The target is a Cro/C1-type HTH DNA-binding domain-containing protein from Treponema.

Target sequence: MKMKSCTRNNYSEFIEFEIQDVVSKNVKRCVAQSGYTAEELSYRTNLSVATINRLKAGQNLSFHSLSALADALGKDWRVFFA

Starting antibody Fv, with VH and VL each numbered sequentially: VH: QVQLVQSGAEVKKPGASVKVSCKGSGYTFSKYVYHWVRQAPGQRLEWIGEILASYGETKYNQKFKGRVTLTVDISASTAYMELSSLRSEDTAVYYCARSLSPDDPRTLGIWGQGTLVTVSS VL: DVVMTQSPLSLPVTPGEPASISCRSSQSVVLNPFDLYLNWYLQKPGQSPQLLIYGISNRYSGVPDRFSGSGSGTDFTLKISRVEAEDVGVYYCMQTLQVPRTFGQGTKVEIK

In silico complex, binder last:
């Protein structure tokens, strides 16, 4: 059985994936509950459909994108991290 | 073919209202955002507002707050812009434009031919 | 409001020569690689505006490849590699980051 190489940076990358997974699941749930399509969210948030889909995947998060999405959904931004 | 056809030129007196129509054809009208832009003689293009046809949701240039109303009639495939309390500085060509695609509501892809509105006493 | 500033405002050109138009925004109109809030339009004499470039550098369908857009953040450029007689008109940049959406002053390209 071969051990994988571990570095000090592996821990921070592991936490990042966990954060991405939490945000992805919560964003997907809130979007599904809203009934809005990605196109309608793009209009409401002024973000591209590509950016909406990346948020649903927990990727390339920014304060602007998350706050715009929370506002469009009528949600407190903290729900994305619950 | 995809096109937007606007209503004809209008001459109005100060204080009156005008309602310009923009009829879309050759595509599914309800999938798009409709923008309104005006151009006074010799001046730059000026964005007035936009409406998401499927929901009727609007965004307006604050400059026109309280004077402009955007609406759609999906069954007639027509967008409308109504501007009230007209002033001489409202004299301009008014354009409607359809968004580039349902995925890009902010790019003005297809433009109508323009409607001249003249406001004079 | 985001202010869009074009230069030059008047650009006389000789056919076959390149042309370059600058557009500067008062704040960044780029959020990420997918949210590019800068478009270019051409208004030919007596016509409605028409889309040339969207998202800084993407040519709209049917736009000749002599047109190209580039830039980042607050500084953008539209280039015409070889100006043709049909390219005369007023060129506008437009930002779509904020409401109100705003246009530059326009750059009038004409044959000298």
């Amino acid at each position: 059985m071969k051990m994988k190489s571990c570095t000090r940076n592996n821990y921070s990358e592991f936490i990042e994936f966990e954060i991405q997974d939490v945000v992805s699941k919560n964003v997907k749930r809130c979007v599904a509950q809203s009934g809005y399509t990605a196109e309608e969210l793009s209009y409401r948030t002024n973000l591209s459909v590509a950016t909406i889909n990346r948020l649903k995947a927990g990727q390339n998060l920014s304060f602007h994108s998350l706050s715009a999405l929370a506002d469009a959904l009528g949600k407190d931004w903290r729900v994305f991290f619950a | 073919q995809v096109q937007l056809v606007q209503s004809g030129a209008e001459v109005k007196k100060p204080g009156a209202s005008v309602k310009v129509s923009c009829k879309g054809s050759g595509y599914t009208f309800s999938k798009y955002v409709y923008h309104w832009v005006r151009q006074a003689p010799g001046q730059r293009l000026e964005w007035i507002g936009e409406i998401l046809a499927s929901y009727g949701e609007t965004k307006y240039n604050q400059k026109f707050k309280g004077r402009v109303t955007l609406t759609v009639d999906i069954s007639a495939s027509t967008a409308y812009m109504e501007l009230s309390s007209l002033r001489s500085e409202d004299t301009a060509v008014y354009y409607c434009a359809r968004s580039l695609s349902p995925d890009d509501p902010r790019t003005l892809g297809i433009w109508g031919q323009g409607t001249l509105v003249t406001v004079s006493s | 409001d985001v202010v869009m500033t074009q230069s030059p405002l008047s650009l006389p050109v000789t056919p076959g020569e390149p042309a370059s138009i600058s557009c500067r925004s008062s704040q960044s109109v780029v959020l990420n690689p997918f949210d590019l809030y800068l478009n270019w339009y051409l208004q030919k004499p007596g016509q409605s505006p028409q889309l040339l470039i969207y998202g800084i550098s993407n040519r709209y369908s049917g736009v000749p490849d002599r047109f190209s857009g580039s830039g980042s953040g607050t500084d953008f450029t539209l280039k015409i590699s070889r100006v043709e007689a049909e390219d005369v008109g007023v060129y506008y940049c437009m930002q779509t980051l904020q409401v109100p959406r705003t246009f530059g002053q326009g750059t009038k390209v004409e044959i000298k």

Nothing here is measured: all structures and effects on binding are a model's predictions.

## Round 1: VH 106 and VL 34

Histidine in place of VH Arg106, with aspartate in place of VL Phe34: a better binder than the start, by prediction. Arg106 hydrogen-bonds to target Ser42 and the backbones of Ser42 and Leu47, whereas histidine only grazes target Asn46. Asp34 keeps phenylalanine's contacts and adds a salt bridge to target Arg54, which may outweigh that loss. This variant becomes the reference, the best design so far, on which the next is built.

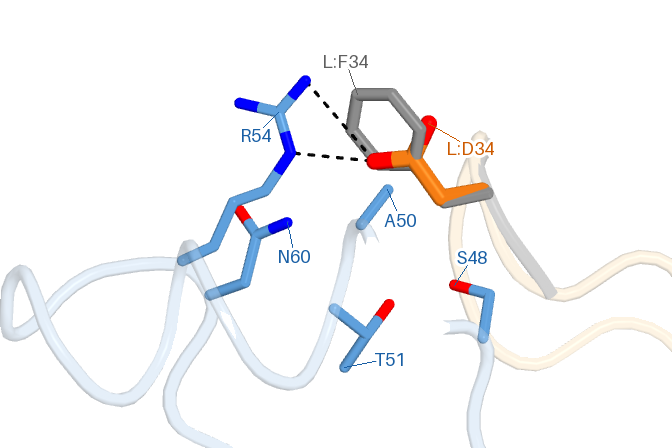
Aspartate (orange) in place of VL Phe34 (gray), with target residues including Ser48, Ala50 and Arg54 in blue. In every panel, a dashed line is a polar contact in that particular model; only those that persist from model to model count as bonds in the text.

## Round 2: VL 34 and 97

With phenylalanine in place of both VL Asp34 and VL Leu97, predicted binding ends up better. The salt bridge to target Arg54 goes, while Phe97 keeps its backbone hydrogen bond to target Asn46 and adds packing against target His64. The ring's extra reach plausibly compensates. Both substitutions carry forward.

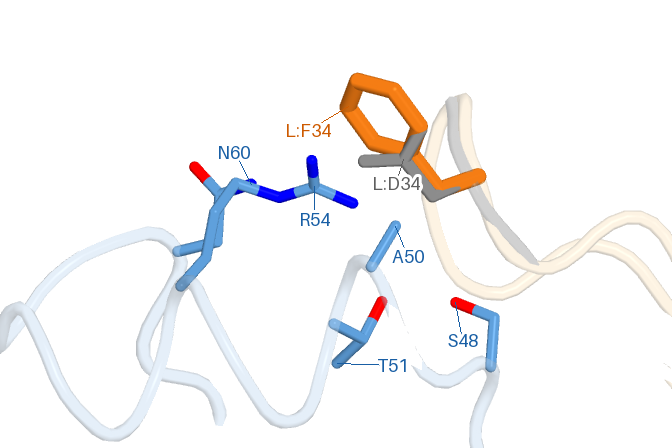
Phenylalanine in place of VL Asp34, near target Ser48, Ala50 and Arg54.

## Round 3: VH 54 and VL 37

This variant has isoleucine in place of VH Ser54 and phenylalanine in place of VL Tyr37, and its predicted binding is weaker than the reference's. Position 54 hardly meets target Glu40 either way. Phenylalanine lacks the hydroxyl that bonds Tyr37 to the backbone of target Asn46, and the packing there fades too, making this the likelier cause. The reference stands.

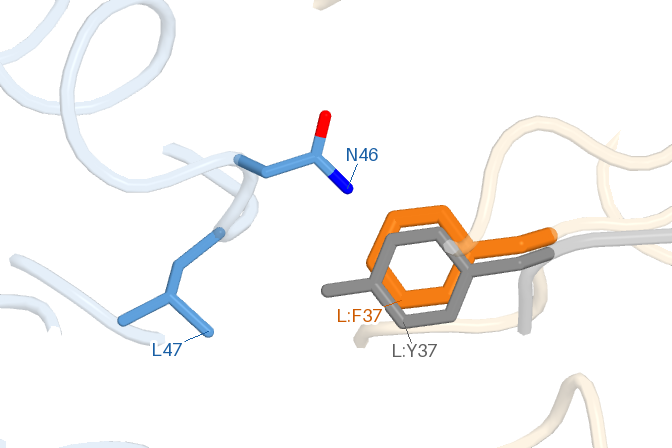
Phenylalanine in place of VL Tyr37, beside target Asn46 and Leu47.

## Round 4: VH 57 and VL 35

Bearing leucine in place of VH Glu57 and glutamate in place of VL Asp35, the Fv is expected to bind less strongly. Uncharged leucine gives up the salt bridge and packing with target Arg44. Glu35 keeps the hydrogen bonds to target Ser48 and Thr51, but its extra length may disturb its neighbours: VL Asn32, Phe34 and Tyr37 all lose contacts. Neither substitution is kept.

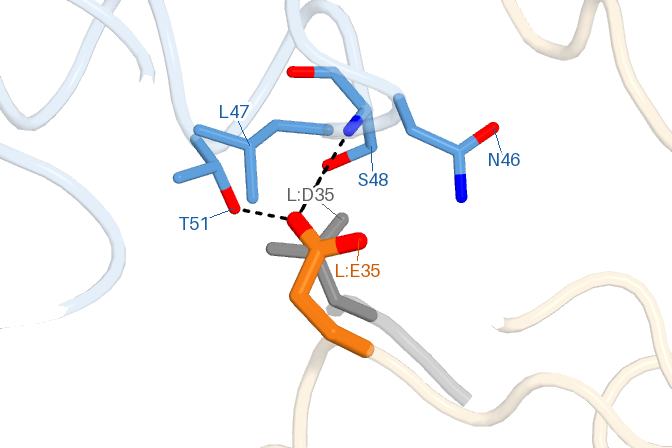
Glutamate in place of VL Asp35, with target Leu47, Ser48 and Thr51.

## Round 5: VH 52 and 103

The variant with isoleucine in place of VH Leu52 and methionine in place of VH Asp103, set against the reference, is a far weaker predicted binder and is dropped. Leu52 rests against target Tyr43, and Asp103 against target Val49, near the like-charged target Glu39. The variant cannot be placed reliably, so its contacts offer no explanation.

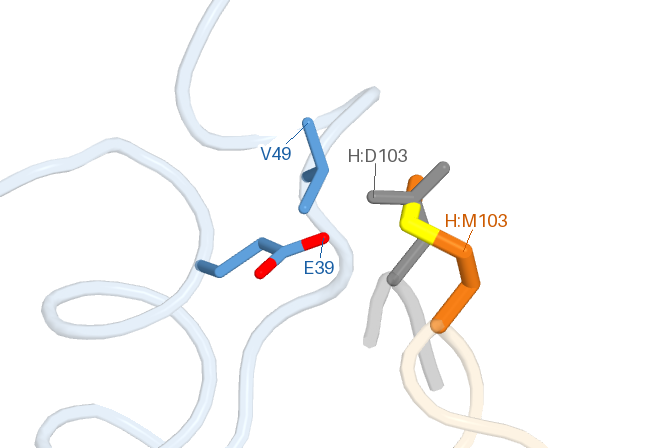
Methionine in place of VH Asp103, with target Glu39 and Val49.

## Round 6: VH 51 and 58

Tryptophan in place of VH Ile51, with isoleucine in place of VH Thr58: a far worse binder, by prediction. Both original residues merely brush target Tyr43, and the variant's position on the target is uncertain. The added bulk might distort CDR-H2, but that is conjecture. The reference stays.

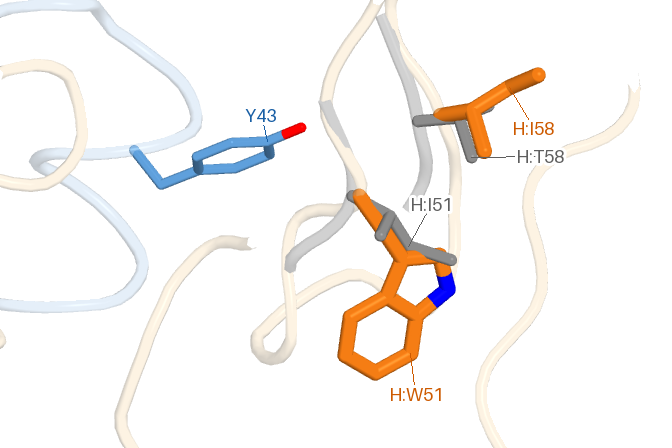
Tryptophan in place of VH Ile51 and isoleucine in place of VH Thr58, overlaid on the reference pose near target Tyr43.

## Round 7: VH 106

With arginine in place of VH His106, modelled binding ends up better. In the current reference, histidine lies against target Tyr43 and Asn46 and hydrogen-bonds to the latter. Arginine still packs against Asn46 and regains its bonds to target Ser42 and the backbones of Ser42 and Leu47. A long side chain rich in hydrogen-bond donors appears to suit these oxygens. Arg106 carries forward.

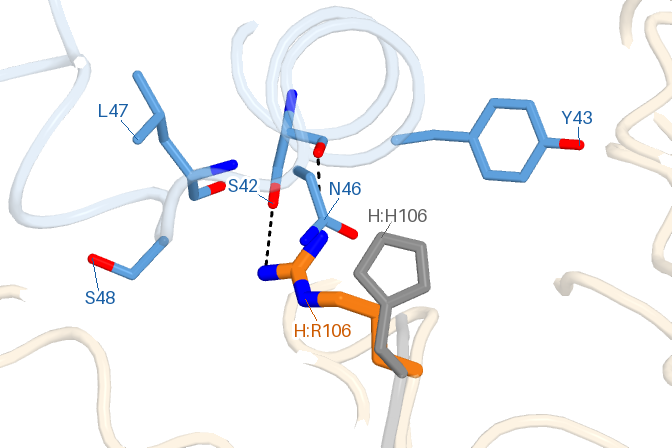
Arginine in place of VH His106, with target Ser42, Asn46 and Leu47.

## Round 8: VH 106

Here glutamine stands in place of VH Arg106, and predicted binding is weaker than the reference's. Glutamine packs against and hydrogen-bonds to target Asn46 but, being shorter, apparently cannot reach target Ser42 and Leu47. As with histidine, a bond to Asn46 seems a poor exchange. Arginine remains.

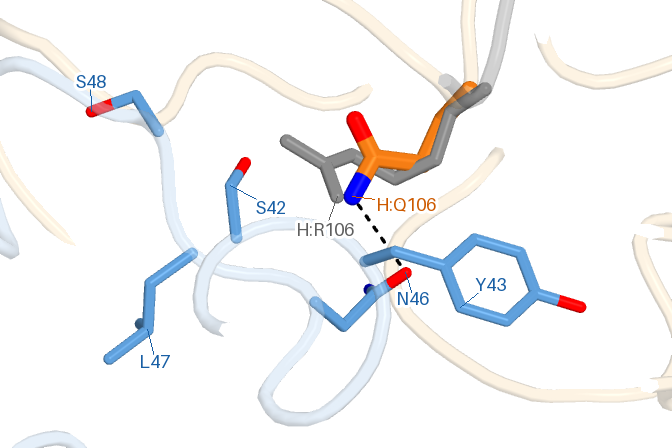
Glutamine in place of VH Arg106, with target Ser42, Asn46 and Leu47.

## Round 9: VH 55 and VL 34

Bearing arginine in place of VH Tyr55 and aspartate in place of VL Phe34, the Fv is predicted to bind more strongly. Arg55 preserves tyrosine's packing against target Tyr36 and Glu40, turns the hydrogen bond with Glu40 into a salt bridge, and bonds to the backbone of target Gly35. VH Ser54 now bonds to Glu40 too, and Asp34 again pairs with target Arg54.

Complementary charges probably outweigh losses elsewhere, including the bond from VL Asn32 to target Thr51, though neither substitution can be credited alone. Both enter the reference.

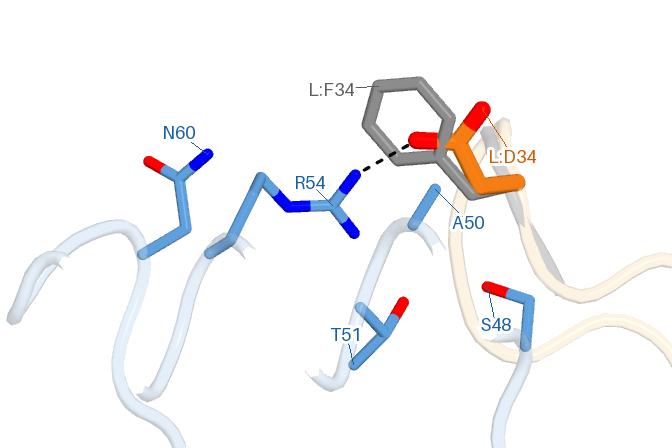
Aspartate in place of VL Phe34, near target Ser48, Thr51 and Arg54.

## Round 10: VH 55 and VL 31

Set against the reference, the variant with tyrosine in place of VH Arg55 and isoleucine in place of VL Leu31 is a far weaker predicted binder. The salt bridge to target Glu40, the bond to target Gly35 and the VH Ser54 bond all disappear. Ile31 meets target His64 as leucine does, so the contacts point toward position 55, without excluding a cost from isoleucine's different branching. Neither is kept.

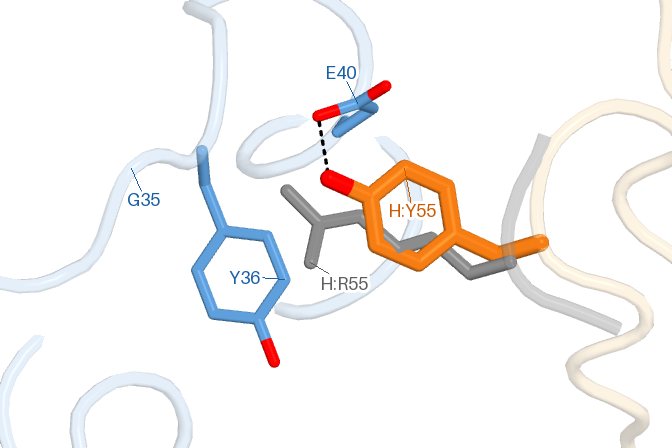
Tyrosine in place of VH Arg55, with target Gly35, Tyr36 and Glu40.

## Round 11: VH 106 and VL 35

Isoleucine in place of VH Arg106, with threonine in place of VL Asp35: a far worse binder in the model. Nonpolar isoleucine cannot make arginine's bonds to target Ser42 and Leu47. Threonine holds target Thr51 but loses aspartate's bonds to target Ser48. Weakening two polar anchors together likely explains the large drop, and the reference stands.

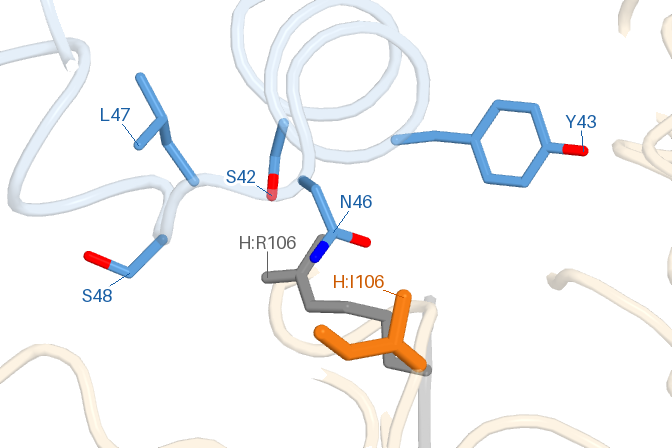
Isoleucine in place of VH Arg106, with target Ser42, Asn46 and Leu47.

## Round 12: VH 33 and VL 35

With phenylalanine in place of VH Val33 and threonine in place of VL Asp35, predicted binding ends up far worse. Val33 sits against target Tyr43, where a ring may not fit, and Asp35 holds target Ser48 and Thr51. No dependable model of this complex emerges, so the cause stays open. Both are discarded.

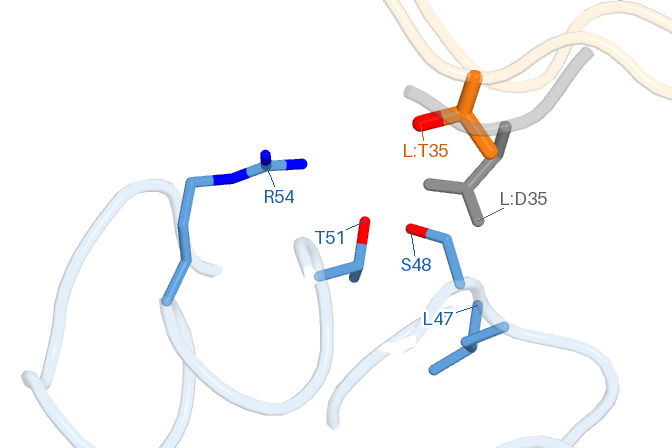
Threonine in place of VL Asp35, overlaid on the reference pose near target Ser48 and Thr51.

## Round 13: VH 52 and 105

This variant has phenylalanine in place of VH Leu52 and leucine in place of VH Pro105, and its computed binding is weaker. Both larger residues still meet target Tyr43, which gains a hydrogen bond with VH Glu50 and loses one with the VH Glu57 backbone. These contacts do not explain the decline; losing proline's rigidity may matter. The reference is unchanged.

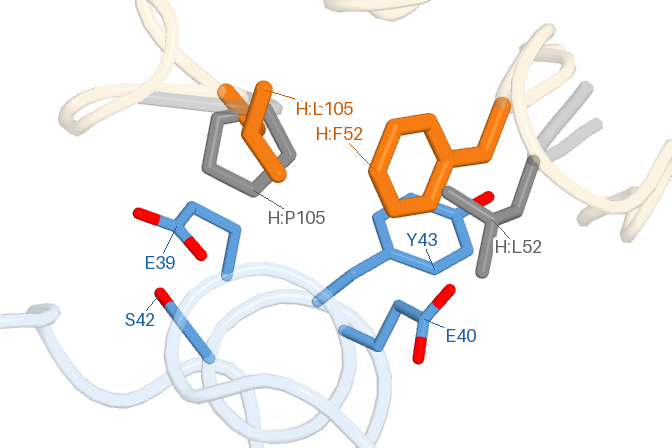
Phenylalanine in place of VH Leu52 and leucine in place of VH Pro105, near target Glu40 and Tyr43.

## Round 14: VH 55 and 103

Bearing tyrosine in place of VH Arg55 and threonine in place of VH Asp103, the Fv is expected to bind less strongly. Threonine removes a like charge beside target Glu39 and packs against it. Tyrosine, however, again forfeits the salt bridge to target Glu40 and the bond to target Gly35, perhaps masking any benefit. Neither carries forward.

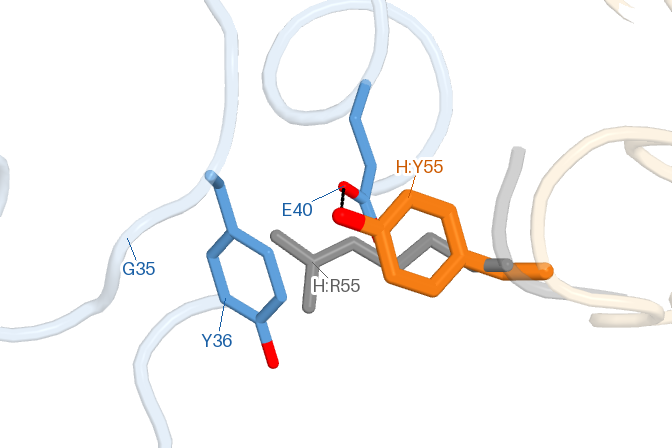
Tyrosine in place of VH Arg55, beside target Gly35, Tyr36 and Glu40.

## Round 15: VH 57 and 102

The variant with glycine in place of VH Glu57 and arginine in place of VH Pro102 is a weaker predicted binder than the reference and is set aside. Position 102 scarcely reaches target Glu39 in either form. Glycine keeps the backbone bond to target Tyr43 but has no side chain to pair with target Arg44, a likely cost, as in round 4.

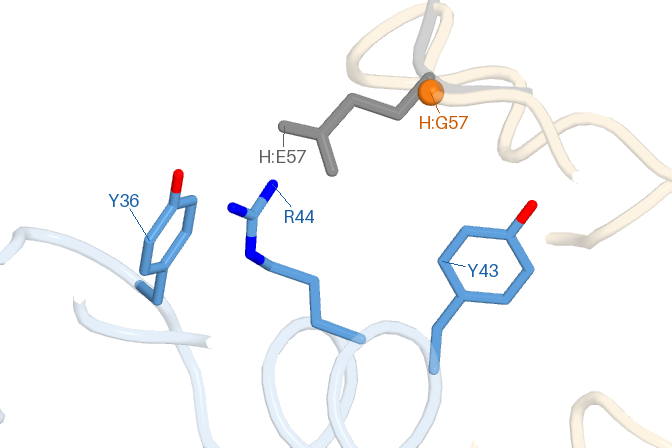
Glycine in place of VH Glu57, with target Tyr43 and Arg44.

## What the predictions favor

The best design is that of round 9, predicted to bind far better than the start, with a confidently modelled interface. It differs from the start by VH Arg55, VL Asp34 and VL Phe97.

Final sequence: VH: QVQLVQSGAEVKKPGASVKVSCKGSGYTFSKYVYHWVRQAPGQRLEWIGEILASRGETKYNQKFKGRVTLTVDISASTAYMELSSLRSEDTAVYYCARSLSPDDPRTLGIWGQGTLVTVSS VL: DVVMTQSPLSLPVTPGEPASISCRSSQSVVLNPDDLYLNWYLQKPGQSPQLLIYGISNRYSGVPDRFSGSGSGTDFTLKISRVEAEDVGVYYCMQTFQVPRTFGQGTKVEIK

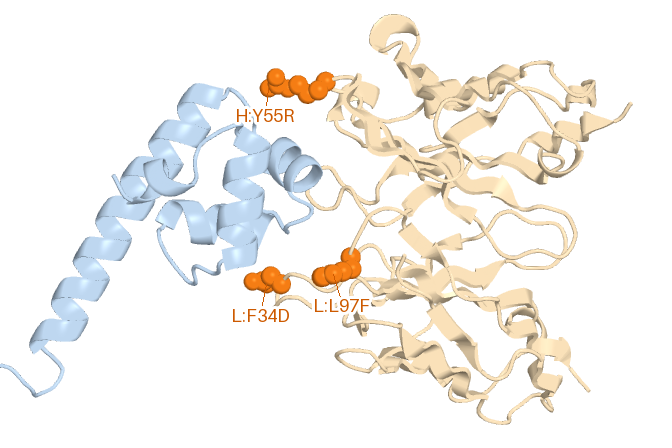
The final complex, target pale blue and binder pale orange, with side chains that differ from the start as orange spheres.

The predictions favor complementary charges: arginine at VH 55 for target Glu40, glutamate at VH 57 for target Arg44 and, less certainly, aspartate at VL 34 for target Arg54. They also favor side chains that hydrogen-bond to the target's backbone: VH Arg106 at Ser42 and Leu47, VL Asp35 at Ser48, and VL Tyr37 at Asn46. Only VH 106 is varied alone, so the other preferences are inferred from paired substitutions.

Around target Tyr43, the favored design keeps the modestly sized, nonpolar VH Val33, Leu52 and Pro105. Phenylalanine is accommodated at VL 97, although its packing against target His64 is absent from the final model. The predictions argue against adding bulk around target Tyr43, lengthening or neutralizing VL Asp35, and trading the polar anchors for nonpolar side chains.